The target is a CotY/CotZ family spore coat protein from Sporosarcina.

Target sequence: MNSCCICKEMEKLLEEQKLLENFGKDCRYLQLPKKMDTIPFMLVSTDKFSNFQAIYNKGLTPFFRIESLIPSTCCAKLRLLKPSNLYGRYTNCVSELYALQKTDVCIYVNICCFIAIEPLAPQFVDRTPPFIEVKV

Starting antibody Fv, with heavy (HC) and light (LC) chains each numbered sequentially: VH: QVQLVQSGAEVKKPGASVKVSCRASGYTFTYHRIHWVRQAPGQGLEWMGWSAPLLGKTNYTQKFQGRVTLTTDTSINTAYMELSRLRPDDTAVYYCARELNGNEFGPAFDPWGQGTLVTVSS VL: QSVLTQPPSASGSPGQSVTISCTGTSNDVGLYQDISWYQHHPGKAPKLMIYEDSKRPSGVPDRFSGSKSGNTASLTVSGLQAEDEADYYCNSGADSNTAVFGGGTKLTVL

Computed backbone of the complex, before any changes:
């Protein structure tokens, strides 16, 4: 394992995400209203104590899902999560955050370049904003 | 039919306050933000701010320097814009507009109220 | 603060096409913002003509179209009619909590 502490913490987060993802799988009597499979998180950069952001399509997002981690190099594959508020409008502000949607975009990062991991509630992921209206 | 119906025209002296109402119908009032936009004579549209009725939150442009107050009353589906310490250059038509939801990367406003002319003169 | 620049006027003859531009001043608006367009006849409420750069609300004729290239959004009015004479405004969100309008373009039908 690499000696940097952020890499070790990301490995623990990935392990907990796997436990969350597998919770209740072979249950006959335990029925969950919504399957949760993601512990979303933000990363804090070393240079300004600011959240690292990546570009997907038209937006910047600081929100990620860990897909894989190579412990010997601490190279992580991160899935970008699209953030939205109650009204379905894009927001990168945690205080307005309602939903995080998985995207098909992934990036590869050296986890040891960051100084903190800020986890968020799994309930945000694949949550539907309640006030979407169809325009035809 | 979705509608926003505003209160009537007002004539005010400098230093006074005005409160314009905007009554919503035909949709769930608490699900949408209401924006306020004004147009001074010979000028373009100028965005002022919004109210979120469900959350009780507001946001204003810095230009109004604490002179604007945006409120809502969900019991009667009505939004209010109050502008204090009026100046002659606050003479304008004031509009309310409903923000459409689901537009990820930019707002869209539909419908708009009919407008309220506020005249500030001595 | 974001500024959207429109030509102050545009004109065309009946049946022709006119294009009105809307240009961002800092590049941070064009790439990350969808533009909406409004038609405003004096004395009436503004009317939404285009949203999300190119989509038309129900009831807006298909001779109104929107596009965007780089930092410039465009509204095109084809088959120009006398009733199209109005002021036209573009709008951008600037961010999730603010909005800014262009300066407006007075469209004259000759």
């Amino acid at each position: 394992m690499n000696s940097c502490c952020i890499c070790k913490e990301m490995e623990k987060l990935l392990e907990e995400q796997k436990l969350l993802e597998n919770f209740g799988k072979d249950c006959r009597y335990l029925q969950l209203p919504k399957k949760m499979d993601t512990i979303p998180f933000m990363l804090v950069s070393t240079d300004k104590f600011s959240n690292f952001q990546a570009i997907y399509n038209k937006g910047l997002t600081p929100f990620f899902r860990i897909e894989s981690l190579i412990p010997s190099t601490c190279c992580a594959k991160l899935r970008l999560l699209k953030p939205s508020n109650l009204y379905g409008r894009y927001t990168n502000c945690v205080s307005e955050l309602y939903a995080l949607q998985k995207t098909d975009v992934c990036i590869y990062v050296n986890i040891c370049c960051f100084i903190a991991i800020e986890p968020l509630a799994p309930q945000f992921v694949d949550r539907t904003p309640p006030f979407i209206e169809v325009k035809v | 039919q979705v509608q926003l119906v505003q209160s009537g025209a007002e004539v005010k002296k400098p230093g006074a306050s005005v409160k314009v109402s905007c009554r919503a119908s035909g949709y769930t009032f608490t699900y949408h933000r209401i924006h306020w936009v004004r147009q001074a004579p010979g000028q373009g549209l100028e965005w002022m701010g919004w109210s979120a009725p469900l959350l009780g939150k507001t946001n204003y442009t810095q230009k109004f320097q604490g002179r604007v107050t945006l409120t809502t009353d969900t019991s009667i589906n009505t939004a209010y814009m109050e502008l204090s310490r009026l100046r002659p250059d606050d003479t304008a038509v004031y509009y309310c507009a409903r923000e459409l939801n689901g537009n990820e990367f930019g707002p869209a406003f539909d419908p708009w109220g009919q407008g309220t002319l506020v005249t500030v003169s001595s | 603060q974001s500024v959207l620049t429109q030509p102050p006027s545009a004109s065309g003859s009946p049946g022709q096409s006119v294009t009105i531009s809307c240009t961002g001043t800092s590049n941070d608006v064009g790439l990350y913002q969808d533009i909406s367009w409004y038609q405003h006849h004096p004395g009436k409420a503004p009317k939404l003509m285009i949203y999300e750069d190119s989509k038309r609300p129900s009831g807006v004729p298909d001779r109104f179209s929107g596009s965007k290239s780089g930092n410039t959004a465009s509204l095109t009015v084809s088959g120009l009619q006398a009733e199209d004479e109005a002021d036209y405004y573009c709008n951008s969100g600037a961010d999730s909590n603010t909005a800014v309008f262009g300066g407006g373009t007075k469209l004259t039908v000759l």

Every structure and outcome here reflects a computed view of the interface, not a laboratory measurement.

## Trial 1: HC 102 and LC 34

Problem: HC G102 in CDR-H3 shares a backbone hydrogen bond with target Y87, and LC D34 in CDR-L1 forms a salt bridge with target K58. How does HC G102→S + LC D34→F compare with the starting design, our first reference?

Solution: It ranks far worse, and the prediction finds no reliable pose. Phenylalanine cannot pair with lysine's charge as aspartate does, a plausible cause, though the serine may also contribute.

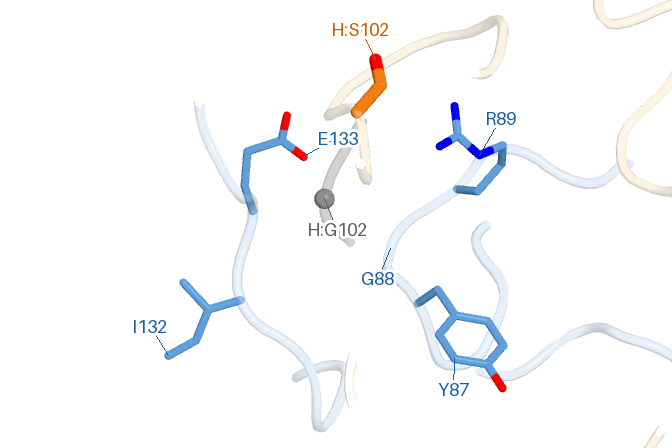
HC G102→S near target Y87, G88 and R89, with the old residue gray, the new one orange and the target's residues blue. Each close-up shows one of several predicted models, with close polar atoms joined by dashes; the text follows the consensus of the predictions, so the two can differ.

## Trial 2: HC 31 and HC 99

Problem: HC Y31 in CDR-H1 rests against target F131, while HC E99 in CDR-H3 makes a salt bridge with target R89. What follows from HC Y31→L + HC E99→R?

Solution: The variant scores far below the reference and cannot be placed with confidence. A positive charge facing target R89 probably turns attraction into repulsion, but the pair does not isolate that effect.

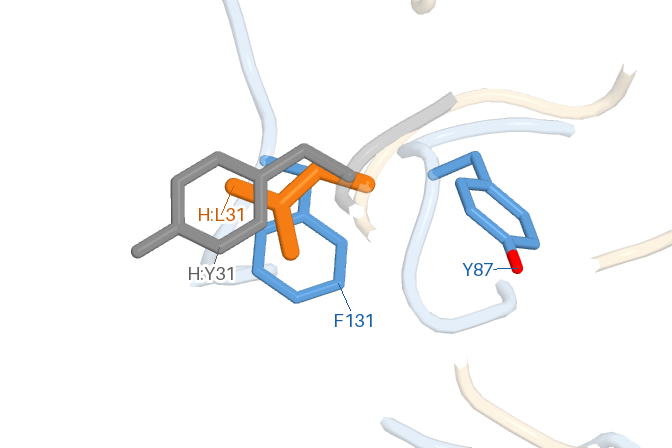
HC Y31→L laid onto the reference pose, beside target Y87 and F131.

## Trial 3: HC 52 and LC 93

Problem: HC A52 in CDR-H2 only grazes target Y87, as LC G93 in CDR-L3 does target R89. What do the larger side chains of HC A52→Y + LC G93→W do?

Solution: They are predicted to be very harmful, and no dependable complex emerges. Light contact need not mean spare room, and either ring may crowd the interface or the neighbouring antibody loops.

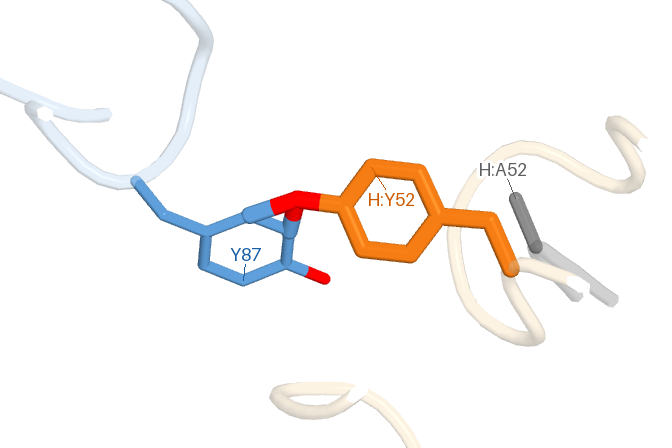
HC A52→Y next to target Y87.

## Trial 4: LC 95

Problem: LC D95 in CDR-L3 hydrogen-bonds through its backbone to target R89. How does LC D95→I fare?

Solution: It comes out behind in the prediction. The isoleucine loses that bond and merely brushes target N92. Elsewhere, the HC L100 backbone bonds to target R89 and HC F105 meets target Y56, without making up the difference. A branched, nonpolar side chain may shift the loop enough to break even a backbone contact.

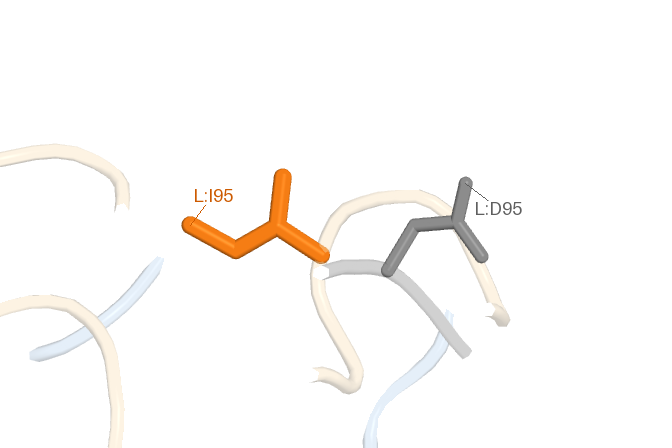
LC D95→I, with no target residue near enough to draw.

## Trial 5: HC 54 and LC 58

Problem: HC L54 in CDR-H2 lies against target F131, and LC S58 in CDR-L2 has no consistent partner on the target. What is the effect of HC L54→M + LC S58→E?

Solution: The pair is predicted to be harmless, ranking about level with the reference, and is not kept. Methionine preserves the packing with target F131, while the glutamate just reaches target V136. One hydrophobic side chain apparently stands in for another.

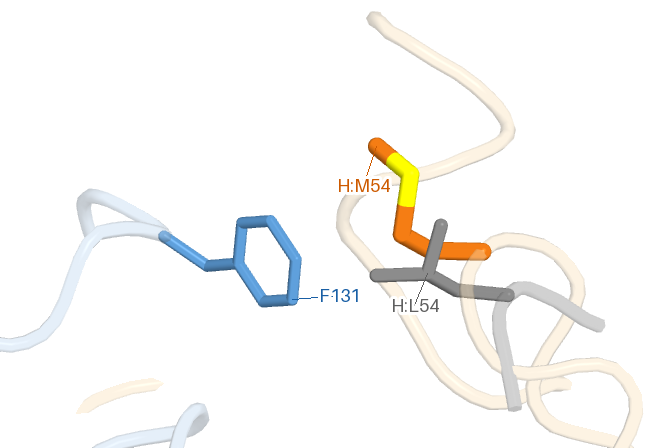
HC L54→M beside target F131.

## Trial 6: HC 102 and LC 97

Problem: HC G102 has its backbone bond to target Y87, and LC N97 in CDR-L3 hydrogen-bonds to target E96. Where does HC G102→K + LC N97→R rank?

Solution: It ranks worse than the reference. The lysine lies against target V134, and the arginine forms a salt bridge with target E96. Although further packing appears elsewhere, hydrogen bonds from HC H32 to target E133 and from HC N101 to the target F131 backbone disappear. The new salt bridge may not repay that rearrangement.

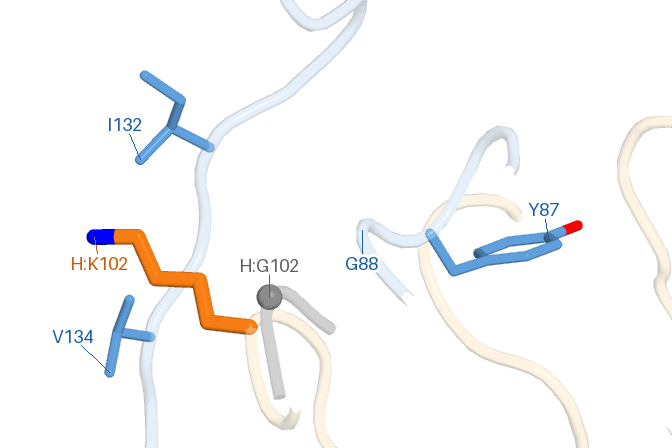
HC G102→K among target Y87, G88, I132 and V134.

## Trial 7: HC 102 and HC 106

Problem: In CDR-H3, HC G102 bonds to the target Y87 backbone and HC G106 makes faint contact with target R89. What happens with HC G102→H + HC G106→Y?

Solution: The variant comes out far behind, with no settled pose in the prediction. Replacing both glycines may restrict the loop's shape or add bulk where it cannot fit. Neither mutation can be blamed alone.

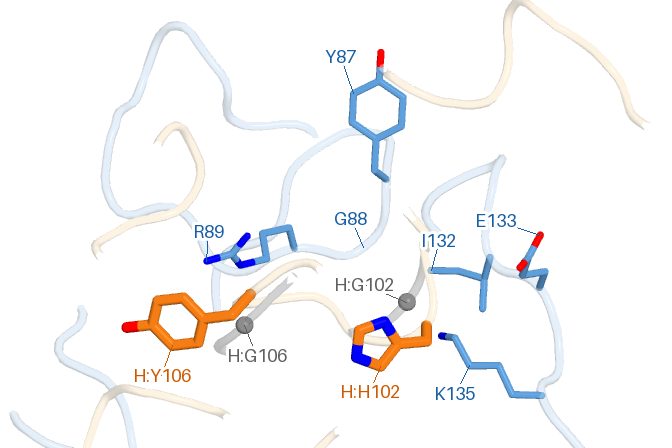
HC G102→H + HC G106→Y laid onto the reference pose, near target Y87, R89, E133 and K135.

## Trial 8: HC 102

Problem: HC G102 meets target Y87 backbone to backbone. What does HC G102→Y do by itself?

Solution: It is predicted to bind more tightly and becomes the reference. Tyrosine keeps the backbone bond, nestles against target Y87, G88, P129 and E133, and hydrogen-bonds to the target F131 backbone. Its own backbone also bonds to target K135.

HC N101 gives up target F131 and HC H32 loses its bond to target E133, while HC L100 and LC P57 gain packing with target V136. A ring with a polar tip seems well suited to bridging these two stretches of the target.

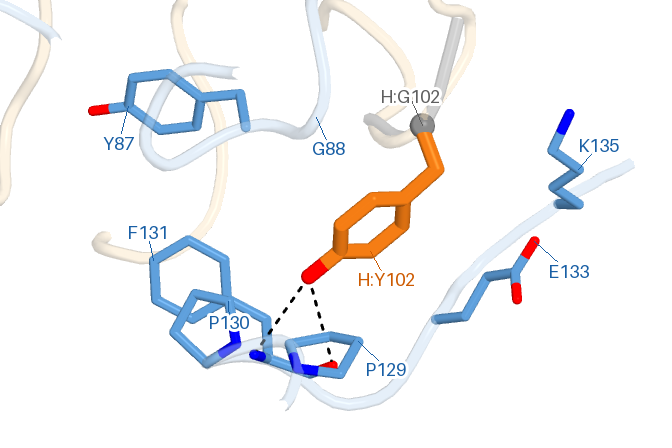
HC G102→Y among target Y87, G88, P129, F131 and E133.

## Trial 9: HC 107

Problem: HC P107 in CDR-H3 only skims target R89. How does HC P107→Y compare with the reference, which now carries HC Y102?

Solution: It scores below the reference. The new ring does lie against target R89, and HC N101 gains contacts with target F131 and E133. However, HC Y102 loses its bond and packing with target Y87, and HC L100 leaves target V136. Proline's rigidity may hold the loop in the shape those contacts need.

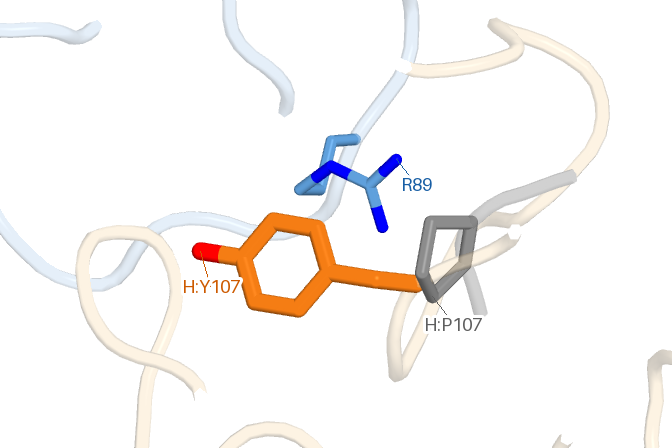
HC P107→Y beside target R89.

## Trial 10: HC 99

Problem: HC E99 pairs its negative charge with target R89. Tryptophan is neutral but can stack against arginine, so how does HC E99→W fare?

Solution: It is predicted to bind far more weakly, and its placement on the target is uncertain. This single mutation isolates the position, where the lost salt bridge, the added bulk or both are the likely cause.

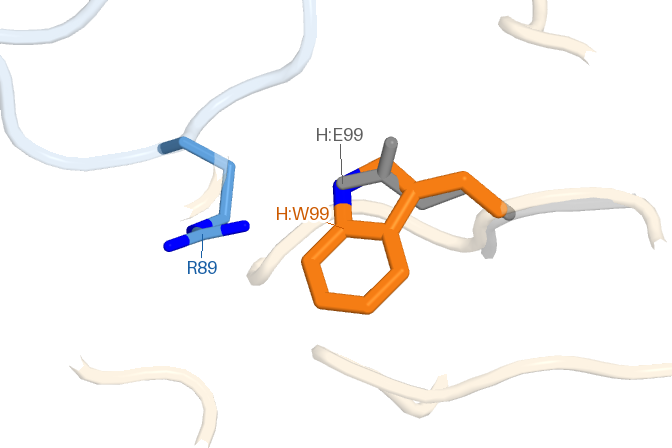
HC E99→W laid onto the reference pose, with target R89.

## Trial 11: HC 104 and LC 96

Problem: HC E104 in CDR-H3 forms a salt bridge with target K82 and hydrogen bonds with target Y56, R89 and Y90. LC S96 in CDR-L3 hydrogen-bonds to target E96. What comes of HC E104→T + LC S96→W?

Solution: The pair ranks far worse and yields no trustworthy pose. Threonine lacks glutamate's charge and reach, and tryptophan may be too large for the serine's polar site. Either could account for the drop.

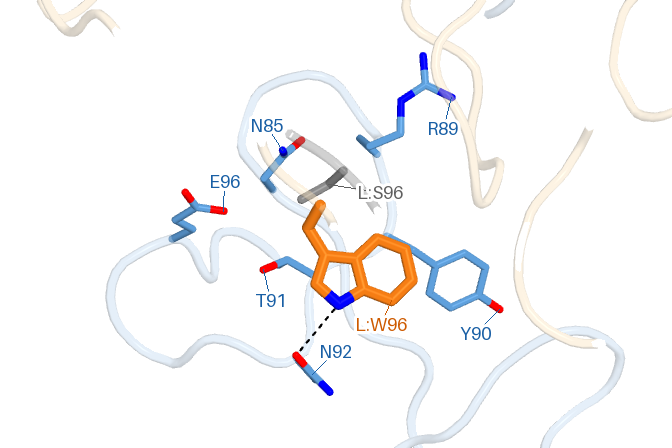
LC S96→W near target R89, Y90, T91 and E96.

## Trial 12: HC 103 and LC 33

Problem: HC N103 in CDR-H3 hydrogen-bonds to target K135 and, through its backbone, to target R89. LC Q33 in CDR-L1 hardly reaches target K58. Where does HC N103→T + LC Q33→F land?

Solution: It comes out ahead in the prediction, and both mutations join the reference. Threonine keeps the backbone bond and trades target K135 for another hydrogen bond to target R89. The phenylalanine has no stable target contact, but neighbouring LC Y32 shifts from target K58 to target R89 and Y90, and LC D95 loses its bond to target R89. The gain could come from the threonine, a reshaped CDR-L1 or both.

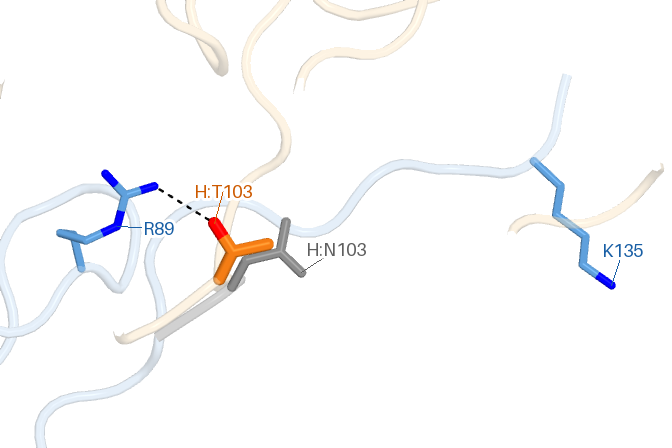
HC N103→T with target R89 and K135.

## Trial 13: HC 28

Problem: In the current reference, HC T28 in CDR-H1 hydrogen-bonds to target E133 through both backbone and side chain. What does HC T28→R change?

Solution: The ranking is about the same, so the reference stays. Arginine makes no lasting contact with the target, which suggests that the threonine's bonds contribute little.

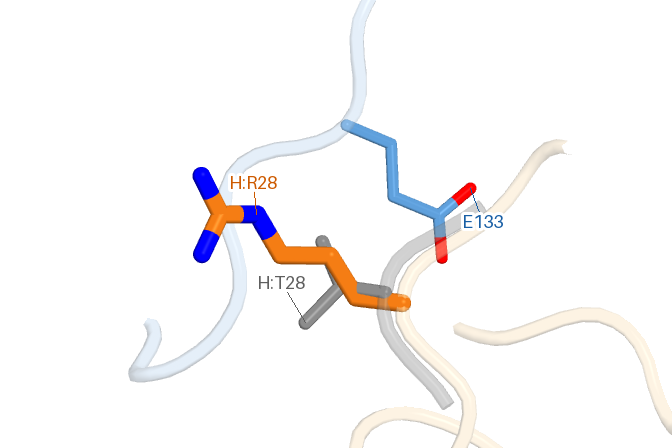
HC T28→R and target E133.

## Trial 14: HC 31

Problem: HC Y31 leans on target F131 and E133. How does HC Y31→E rank?

Solution: It scores above the reference and is kept. Glutamate still touches target F131 but no longer target E133. HC Y102 gains packing with both, HC D110 meets target V136, and HC E104 loses its packing with target Y90. The glutamate forms no salt bridge that would explain the gain, but removing the ring may let HC Y102 settle more closely.

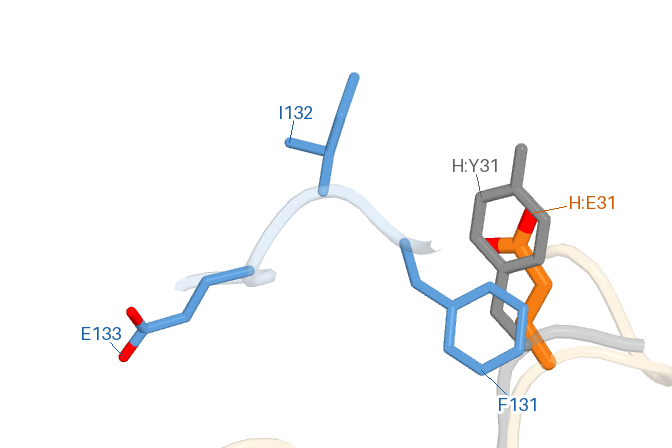
HC Y31→E near target F131, I132 and E133.

## The final design and its lessons

The best design carries HC Y31→E + HC G102→Y + HC N103→T + LC Q33→F. It ranks far better than the start, and its interface is predicted with confidence.

Final sequences: VH: QVQLVQSGAEVKKPGASVKVSCRASGYTFTEHRIHWVRQAPGQGLEWMGWSAPLLGKTNYTQKFQGRVTLTTDTSINTAYMELSRLRPDDTAVYYCARELNYTEFGPAFDPWGQGTLVTVSS VL: QSVLTQPPSASGSPGQSVTISCTGTSNDVGLYFDISWYQHHPGKAPKLMIYEDSKRPSGVPDRFSGSKSGNTASLTVSGLQAEDEADYYCNSGADSNTAVFGGGTKLTVL

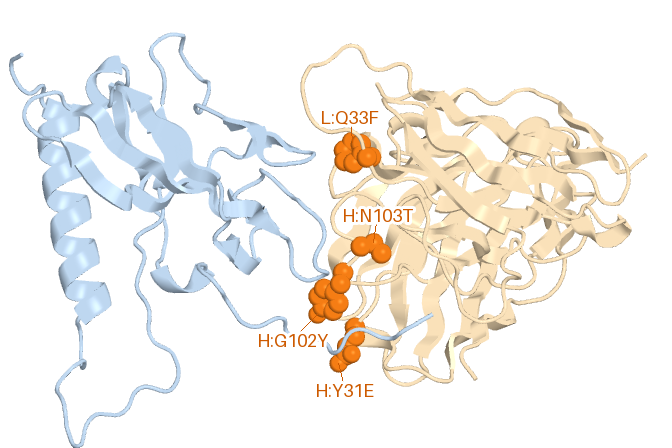
The whole final complex, with the target pale blue, the binder pale orange and the side chains that differ from the start as orange spheres.

The predictions favor an interface centred on CDR-H3. Tyrosine at HC 102 bridges target Y87 and the loop around target F131. Acidic side chains meet the target's positive charges: HC E99 pairs with target R89, HC E104 with target K82, and LC D34 and LC D53 with target K58. Small polar residues supply hydrogen bonds, from HC T103 to target R89 and from LC S96 and LC N97 to target E96.

Around these, hydrophobic side chains provide packing, with HC L54 on target F131, HC L55 on target L86, HC F105 on target Y90 and HC L100 on target V136. At HC 31, glutamate is favored over tyrosine in the final setting.

The predictions disfavor replacing HC E99 with tryptophan, HC P107 with tyrosine or LC D95 with isoleucine. Paired mutations also argue, less directly, against removing the acids at HC 104 and LC 34 or putting large rings at HC 52, HC 106, LC 93 and LC 96. Added bulk is favored where it makes new contacts while preserving the salt bridges and the backbone pairing with target Y87.